# Fitting an antibody to a Rieske domain

The target is a Rieske domain-containing protein from the Bacteroidota/Chlorobiota group. The binder is an antibody Fv, with residues numbered sequentially along its heavy and light chains.

Target sequence: MSDFFHFPKKKINGTEYWEILDRDKLSEKKGVRVVLGDDFEYQIAVFLVNGKTYAVSNICPHRHQEKIFEGFIRENDKVMCPLHGWTYFLATGENTNPNQGVGSIQTFNLIELEGKIYLEKPEIKIPKWRNI

Starting antibody: VH: DVQLQESGPSLVKPSQTLSLTCSVTGDSISEEEWSWIRKFPGNRLEYMGYVDMDGSAEYNPSLKSRISITRDTSKNQYYLDLNSVTTEDTATYYCANDMLAYWGQGTLVTVSA VL: DIVLTQSPATLSVTPGNSVSLSCRASQSVGQHLHWYQQKSHESPRLLIKYVRRRISGIPSRFRGRGRGTRFRLSINSVETEDFGMYFCQQSGETIDTFGGGTKLEIK

Backbone model:
Amino acid sequence: MSDFFHFPKKKINGTEYWEILDRDKLSEKKGVRVVLGDDFEYQIAVFLVNGKTYAVSNICPHRHQEKIFEGFIRENDKVMCPLHGWTYFLATGENTNPNQGVGSIQTFNLIELEGKIYLEKPEIKIPKWRNI
Amino acid sequence: DVQLQESGPSLVKPSQTLSLTCSVTGDSISEEEWSWIRKFPGNRLEYMGYVDMDGSAEYNPSLKSRISITRDTSKNQYYLDLNSVTTEDTATYYCANDMLAYWGQGTLVTVSA
Amino acid sequence: DIVLTQSPATLSVTPGNSVSLSCRASQSVGQHLHWYQQKSHESPRLLIKYVRRRISGIPSRFRGRGRGTRFRLSINSVETEDFGMYFCQQSGETIDTFGGGTKLEIK
């Protein structure tokens, strides 16, 4: 609860969801950046692909730039970062390059209700270097 | 805990290649990007470049004709080679992770005849 | 290359007083502006990442602010352990660069 912006909330089956985006802001395969709070890590990229919505961190694990929302959708299941071409599965966040140690990108749960996109209350992972 | 340690010669003659090793403990170098930085007399810091997770590298344009950054994941080490050095390359050389949060202690390299 | 200009070059302060250090970027770096302290004979120490995020263990008297091209590091009630060099650094889309530093010294 600490550093997040205040969002309209809805509780569904005991789970808190935040209203983050109007559904009509989404276009097929075009990412939308949503800022969740003041901390740099508190940003996600939302995609609509074949009628299904996905949310991943907007920060590419490679070089840590907030560009995933500008990424290119590949094979209807992956997003490729526009800066260096590193690619992640939208559903799992796993890196698609099996021979590199590039970390996965965090994924988040969305639901669509009454023309709005709701984000399950997120727990943003804190990078190791924050605790040196 | 992640720790980095530079090693190599403290004196190099002009026109030779400066070669340094960074030994990393407490983390695997294959999972991250790793940097070299140097500090000149007069307290000016220069980012030299990094080796990427796939073993490729990106360099400061001012150095790109003379610099090579490589790694050996089996030894958990990465390396700096700086060719054709001059006295202007005299500096303290640091290794660090890509976020520049973990730094080695630094090693002074003097380029002198 | 993005040039970071730090001012003043030297700042003399009596312990207990507060100071503000400036860093100006030649073009916007967004939030990719970070602050380091380097004491004599030590490696640089990361203080603040992404403009205002203090690293764990950094005292709350260190505070960062700014956006785009203009950034400041404030130190409230300077302690004797705070004297040394302070550098800003950018990690935007181009190669990383450092400012020329501000020396914080005892008055």
């Amino acid at each position: 609860m600490s550093d997040f912006f205040h969002f309209p909330k809805k509780k569904i089956n005991g789970t808190e969801y935040w209203e983050i985006l109007d559904r009509d802001k989404l276009s097929e395969k075009k990412g939308v950046r949503v800022v969740l709070g003041d901390d740099f890590e508190y940003q996600i990229a939302v995609f609509l692909v074949n009628g299904k919505t996905y949310a991943v961190s907007n920060i590419c694990p490679h070089r840590h730039q907030e560009k995933i929302f500008e990424g290119f959708i590949r094979e209807n299941d992956k997003v490729m970062c526009p800066l260096h071409g590193w690619t992640y599965f939208l559903a799992t966040g796993e890196n698609t390059n099996p021979n590199q140690g590039v970390g996965s990108i965090q994924t988040f749960n969305l639901i669509e209700l009454e023309g709005k996109i709701y984000l399950e209350k997120p727990e943003i992972k804190i990078p190791k270097w924050r605790n040196i | 805990d992640v720790q980095l340690q530079e090693s190599g010669p403290s004196l190099v003659k002009p026109s030779q290649t400066l070669s340094l090793t960074c030994s990393v403990t407490g983390d695997s170098i294959s999972e991250e990007e790793w940097s070299w930085i140097r500090k000149f007399p007069g307290n000016r810091l220069e980012y030299m470049g990094y080796v990427d997770m796939d073993g490729s590298a990106e360099y400061n344009p001012s150095l790109k004709s003379r610099i090579s950054i490589t790694r050996d994941t089996s030894k958990n080490q990465y390396y700096l080679d700086l060719n054709s050095v001059t006295t202007e390359d005299t500096a303290t050389y640091y290794c660090a992770n890509d976020m520049l949060a973990y730094w080695g202690q630094g090693t002074l390299v003097t380029v002198s005849a | 290359d993005i040039v970071l200009t730090q001012s003043p070059a030297t700042l003399s302060v009596t312990p207990g007083n507060s100071v503000s250090l400036s860093c100006r970027a030649s073009q916007s770096v967004g939030q990719h502006l970070h602050w380091y302290q380097q004491k004599s004979h030590e490696s640089p120490r990361l203080l603040i990442k992404y403009v205002r995020r203090r690293i764990s263990g950094i005292p709350s008297r260190f505070r960062g602010r700014g956006r785009g091209t203009r950034f400041r590091l404030s130190i409230n009630s300077v302690e004797t352990e705070d004297f040394g060099m302070y550098f800003c650094q950018q990690s935007g889309e181009t190669i990383d660069t450092f400012g020329g530093g501000t020396k914080l010294e005892i008055k």

The target site consists largely of loops, including D38 to F40 and P61 to K67, together with a helical stretch from K128 to R130. It offers both charges, along with hydrophobic side chains such as F40, W129 and I132.

All structures and binding effects here are computed, not measured, and may be mistaken. Each candidate is compared with the template, the best design so far. Antibody residues are marked heavy or light; the rest belong to the target.

## Heavy M53Q, D54A and M99Q with light R52S

What is the predicted effect of these mutations on binding?

Result: Positive. In CDR-H2, heavy 53 moves from H62 to W86, and heavy A54 meets W86 and Q100 where aspartate had no steady partner. Heavy Q99 keeps methionine's contacts with H64 and W129, while light 52 loses only a faint touch on D38. Alanine may suit the W86 ring better than a charge does, though no mutation is isolated. This candidate becomes the template.

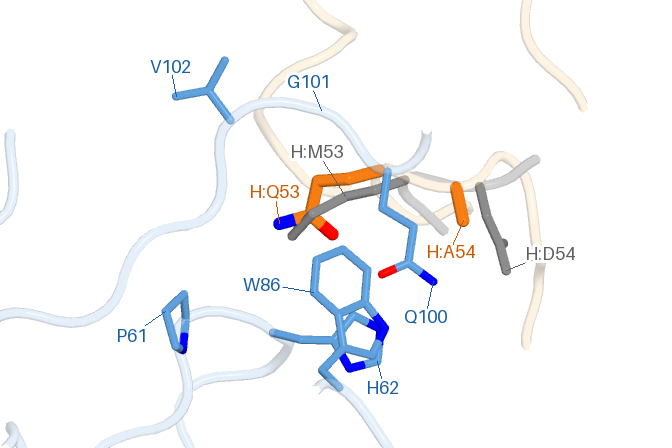
Heavy M53Q and D54A near target H62, W86 and Q100, with old side chains gray, new ones orange and target residues blue. The close-ups each come from a single predicted structure, whose polar contacts are dashed; the text goes by what most predictions agree on, which may be fewer bonds.

## Heavy D27K with light G92D

Does this pair tighten or loosen the modelled complex?

Result: It loosens it greatly, leaving no reliable pose. In the template, heavy D27 in CDR-H1 forms a salt bridge with K128, and the backbone of light G92 in CDR-L3 hydrogen-bonds to Q65. Lysine could repel K128, and aspartate could strain a turn that glycine allows. The template stays.

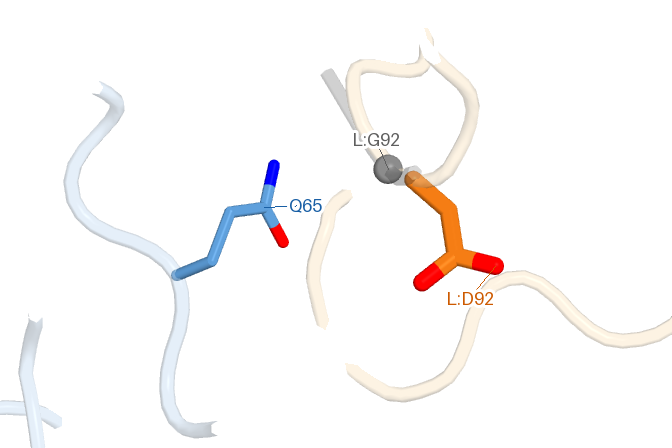
Light G92D beside target Q65.

## Heavy Y50F with light D96T

Do these mutations undermine the template's predicted binding?

Result: Yes, they undermine it. Heavy F50 in CDR-H2 still lies against R63, but light T96 in CDR-L3 loses aspartate's salt bridge to it. Heavy D98 takes up a bridge with R63 and drops its hydrogen bond to H64. The missing acid is a plausible cause, although the missing hydroxyl may also matter. Neither mutation is kept.

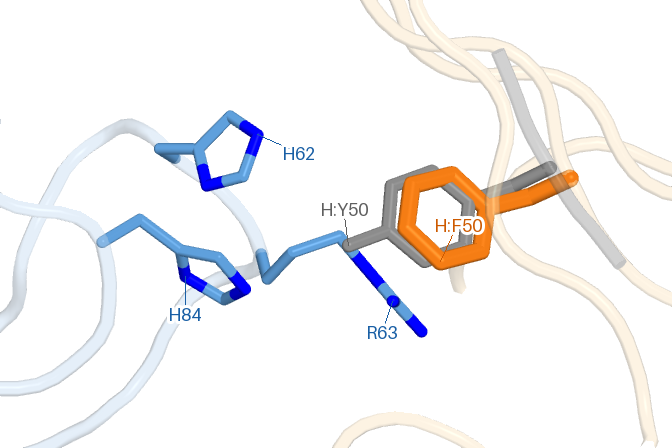
Heavy Y50F near target H62, R63 and H84.

## Heavy Y102F with light E93K

Is this candidate expected to be a weaker binder?

Result: Yes, much weaker. Heavy F102 in CDR-H3 retains I132 and adds W129. Light 93 in CDR-L3, however, loses both its salt bridge with K67 and its contact with L83. Putting a positive charge where an acid paired with lysine is the likelier culprit. The template is unchanged.

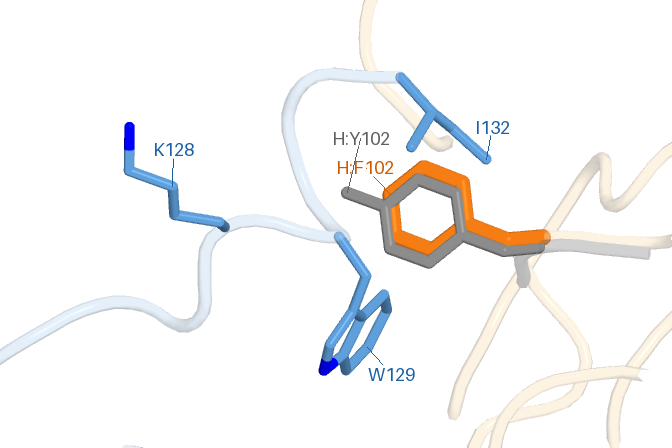
Heavy Y102F near target K128, W129 and I132.

## Heavy S28E, Q53M and A54S with light R53T

Do these mutations give a better predicted binder than the template?

Result: No, the two are on par. Heavy 28 has no steady partner either way. Heavy 53 shifts from W86 to G101 and V102, and heavy 54 trades W86 for a loose approach to N99, Q100 and G101. Light 53 in CDR-L2 gives up its bonds to S2 and D39, sheds a like charge near R130 and meets W129. Gains and losses may cancel, and the template stays.

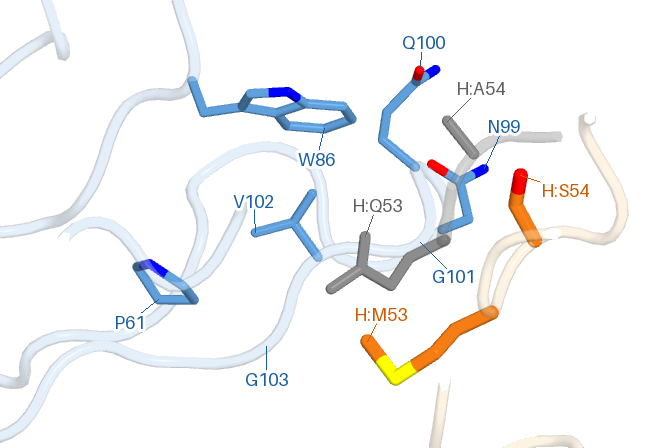
Heavy Q53M and A54S near target W86 and N99 to V102.

## Heavy E31R and Y102V

Does the modelled antibody attach better after these mutations?

Result: Yes, it attaches better. Heavy 31 in CDR-H1 leaves target V102 and only grazes G101, while heavy V102 keeps tyrosine's contact with I132. Heavy A101 now reaches I132 too, and heavy E32 gains a salt bridge with K128. The compact valine may let neighbouring residues settle closer. Both mutations enter the template.

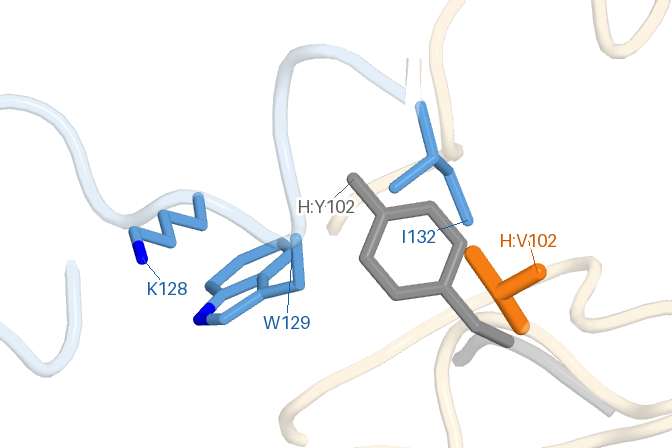
Heavy Y102V near target K128, W129 and I132.

## Heavy Q99T with light Y50E

What effect is this pair predicted to have on binding?

Result: Strongly negative, with no dependable pose. In the template, heavy Q99 in CDR-H3 rests against H64, and light Y50 in CDR-L2 touches both F40 and W129. Glutamate is a poor substitute for a ring among aromatic neighbours, and the shorter threonine may fall short of H64. Both are dropped.

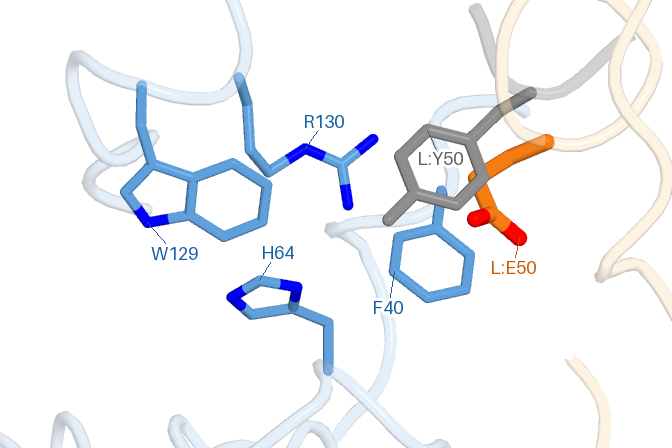
Light Y50E near target F40, H64 and W129.

## Heavy E32Y and Q99F with light Q31R and I55V

In the model, does this set tighten or loosen the complex?

Result: It loosens it severely, and the pose becomes uncertain. The mutations strike heavy E32's bridge to K128, heavy Q99's contact with H64, light Q31's with F40, and light I55's with W129 and I132. Lost charge pairing, added bulk or a shortened hydrophobic side chain could each contribute. The template stands.

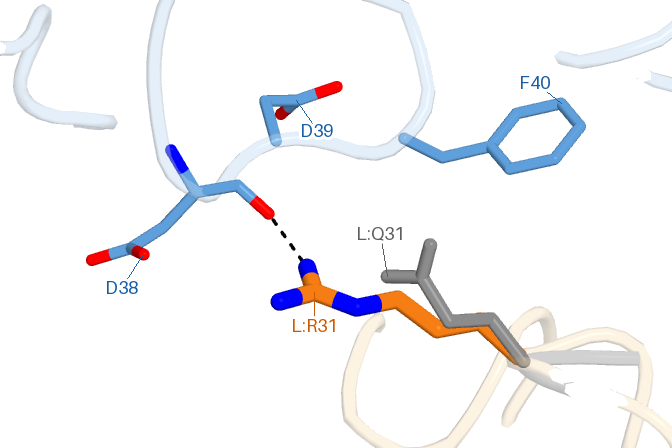
Light Q31R near target D38, D39 and F40.

## Light S91K

Does this mutation undermine the binding computed for the template?

Result: Yes, badly. Light S91 in CDR-L3 hydrogen-bonds to Q65 through its backbone. Lysine instead lies against R63 and H64 and bonds to the R63 backbone, bringing two positive charges together. The salt bridges from heavy E33 to R63 and heavy E32 to K128 disappear. Repulsion and crowding probably outweigh the new contacts, so serine stays.

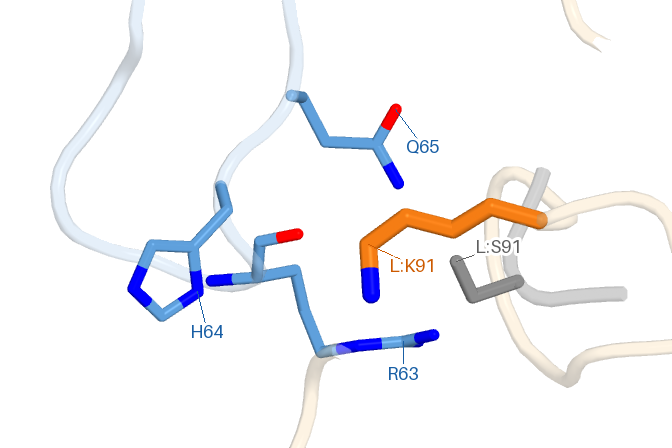
Light S91K beside target R63, H64 and Q65.

## Heavy Y50S and D98P with light Y50H and R53Q

Do these mutations make the predicted binding weaker?

Result: Yes, weaker. Heavy S50 lets go of R63, heavy P98 loses H64, and light H50 holds F40 but not W129. Light Q53 replaces the D39 salt bridge with hydrogen bonds to E41 and the F40 backbone, yet contacts with I132 also fall away. The new bonds apparently cannot repay the lost packing. Nothing carries forward.

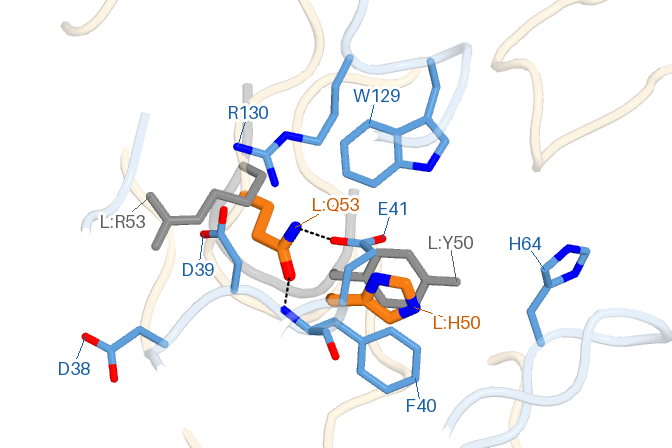
Light R53Q and Y50H near target D39, F40, E41 and W129.

## Light R53T

Is this version a better binder in the model?

Result: Yes, it is the better binder. Arginine forms a salt bridge with D39 but also sits near the positive R130. Threonine gives up both and keeps the W129 contact, while heavy E33 regains its packing and backbone hydrogen bond with R63. Relieving repulsion seems worth more than the bridge. Alone, this mutation shows a benefit that its earlier companions may have masked, and it joins the template.

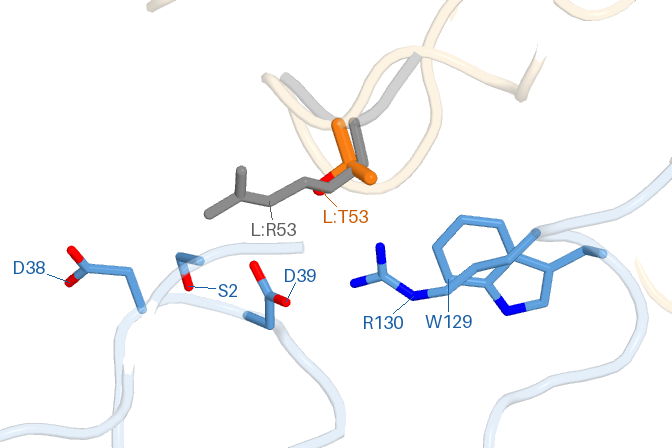
Light R53T near target D39, W129 and R130.

## Heavy R31L, Q53M and A54D with light T53R

Is the antibody expected to attach better after this set?

Result: No, it attaches less well. Heavy L31 gains target V102, and heavy 53 moves from G101 and V102 to W86. Heavy D54 loses W86 and only brushes N99. Light R53 restores the D39 bridge along with the like charge near R130. That reversal likely explains some of the decline, and the template is retained.

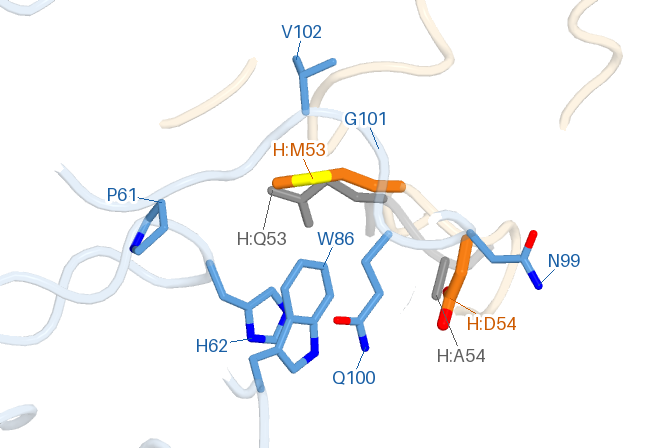
Heavy Q53M and A54D near target W86, N99, G101 and V102.

## Heavy E33M with light Q31F

How does this pair affect computed binding?

Result: Negatively. Heavy M33 in CDR-H1 still touches R63, but cannot supply glutamate's salt bridge or its hydrogen bond to the backbone. Light F31 in CDR-L1 loses glutamine's contact with F40, so an added ring does not guarantee stacking. Either loss could be responsible, and both mutations are set aside.

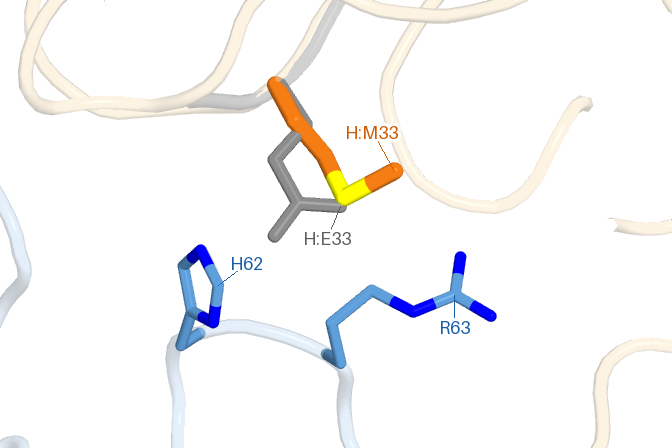
Heavy E33M beside target H62 and R63.

## Light Y50M and T53Y

Do these CDR-L2 mutations tighten or loosen the predicted complex?

Result: They loosen it considerably. Light M50 keeps F40 and W129, and light Y53 adds D39 and R130 to its W129 contact, so local contacts do not explain the drop. Farther away, heavy D27 and E32 lose K128 and heavy D98 loses its hydrogen bond to H64, suggesting a shifted fit. The template stays.

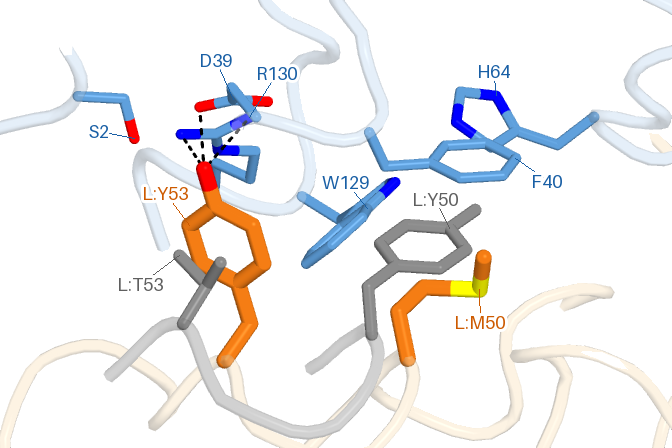
Light T53Y and Y50M near target D39, F40, W129 and R130.

## Heavy R31D

Does this charge reversal undermine the template's modelled binding?

Result: No, it keeps pace. Arginine and aspartate both merely skim G101. Charge seems to matter little here, which hints that heavy Y102V drove the earlier paired gain. The template keeps arginine.

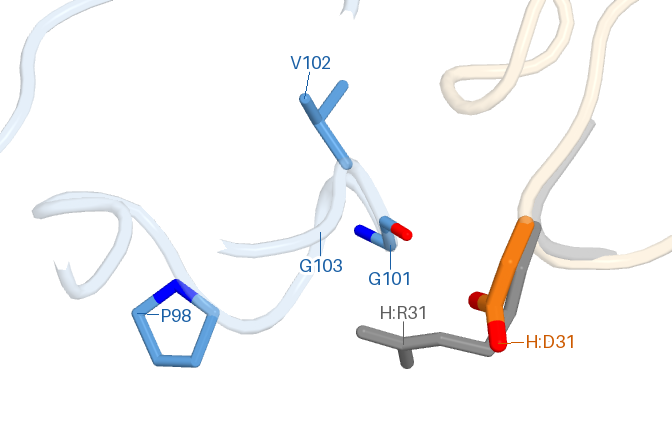
Heavy R31D near target G101 and V102.

## What this target asks of a binder

The best design carries heavy E31R, M53Q, D54A, M99Q and Y102V with light R52S and R53T. It has a confident modelled interface and is predicted to bind far better than the start.

Final antibody: VH: DVQLQESGPSLVKPSQTLSLTCSVTGDSISREEWSWIRKFPGNRLEYMGYVDQAGSAEYNPSLKSRISITRDTSKNQYYLDLNSVTTEDTATYYCANDQLAVWGQGTLVTVSA VL: DIVLTQSPATLSVTPGNSVSLSCRASQSVGQHLHWYQQKSHESPRLLIKYVSTRISGIPSRFRGRGRGTRFRLSINSVETEDFGMYFCQQSGETIDTFGGGTKLEIK

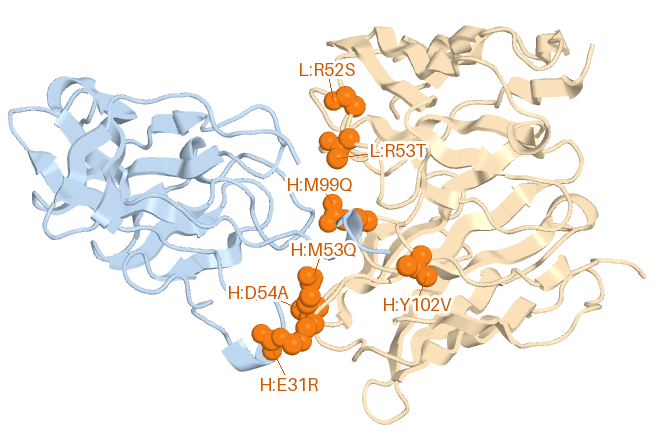
The final complex, with the target pale blue, the binder pale orange and side chains that differ from the start as orange spheres.

The predictions favor acids facing the target's positive residues: heavy E33 and light D96 at R63, heavy D27 and E32 at K128, and light E93 at K67. Heavy D52 and D98 add hydrogen bonds to H62 and H64, while small residues at light 91 and 92 bond to Q65 through their backbones.

They also favor tyrosine at heavy 50 against R63 and at light 50 against F40 and W129. Compact hydrophobic side chains at heavy 101, heavy 102 and light 55 cover I132, and alanine at heavy 54 meets W86. Light 53 does best with a small, neutral threonine, whereas heavy 31 accepts either charge.

The changes to avoid appear to be positive charges near R63, K67, K128 or R130, and loss of the light Y50 ring. Only light S91K, light R53T and heavy R31D are tested alone, so the other preferences are more tentative.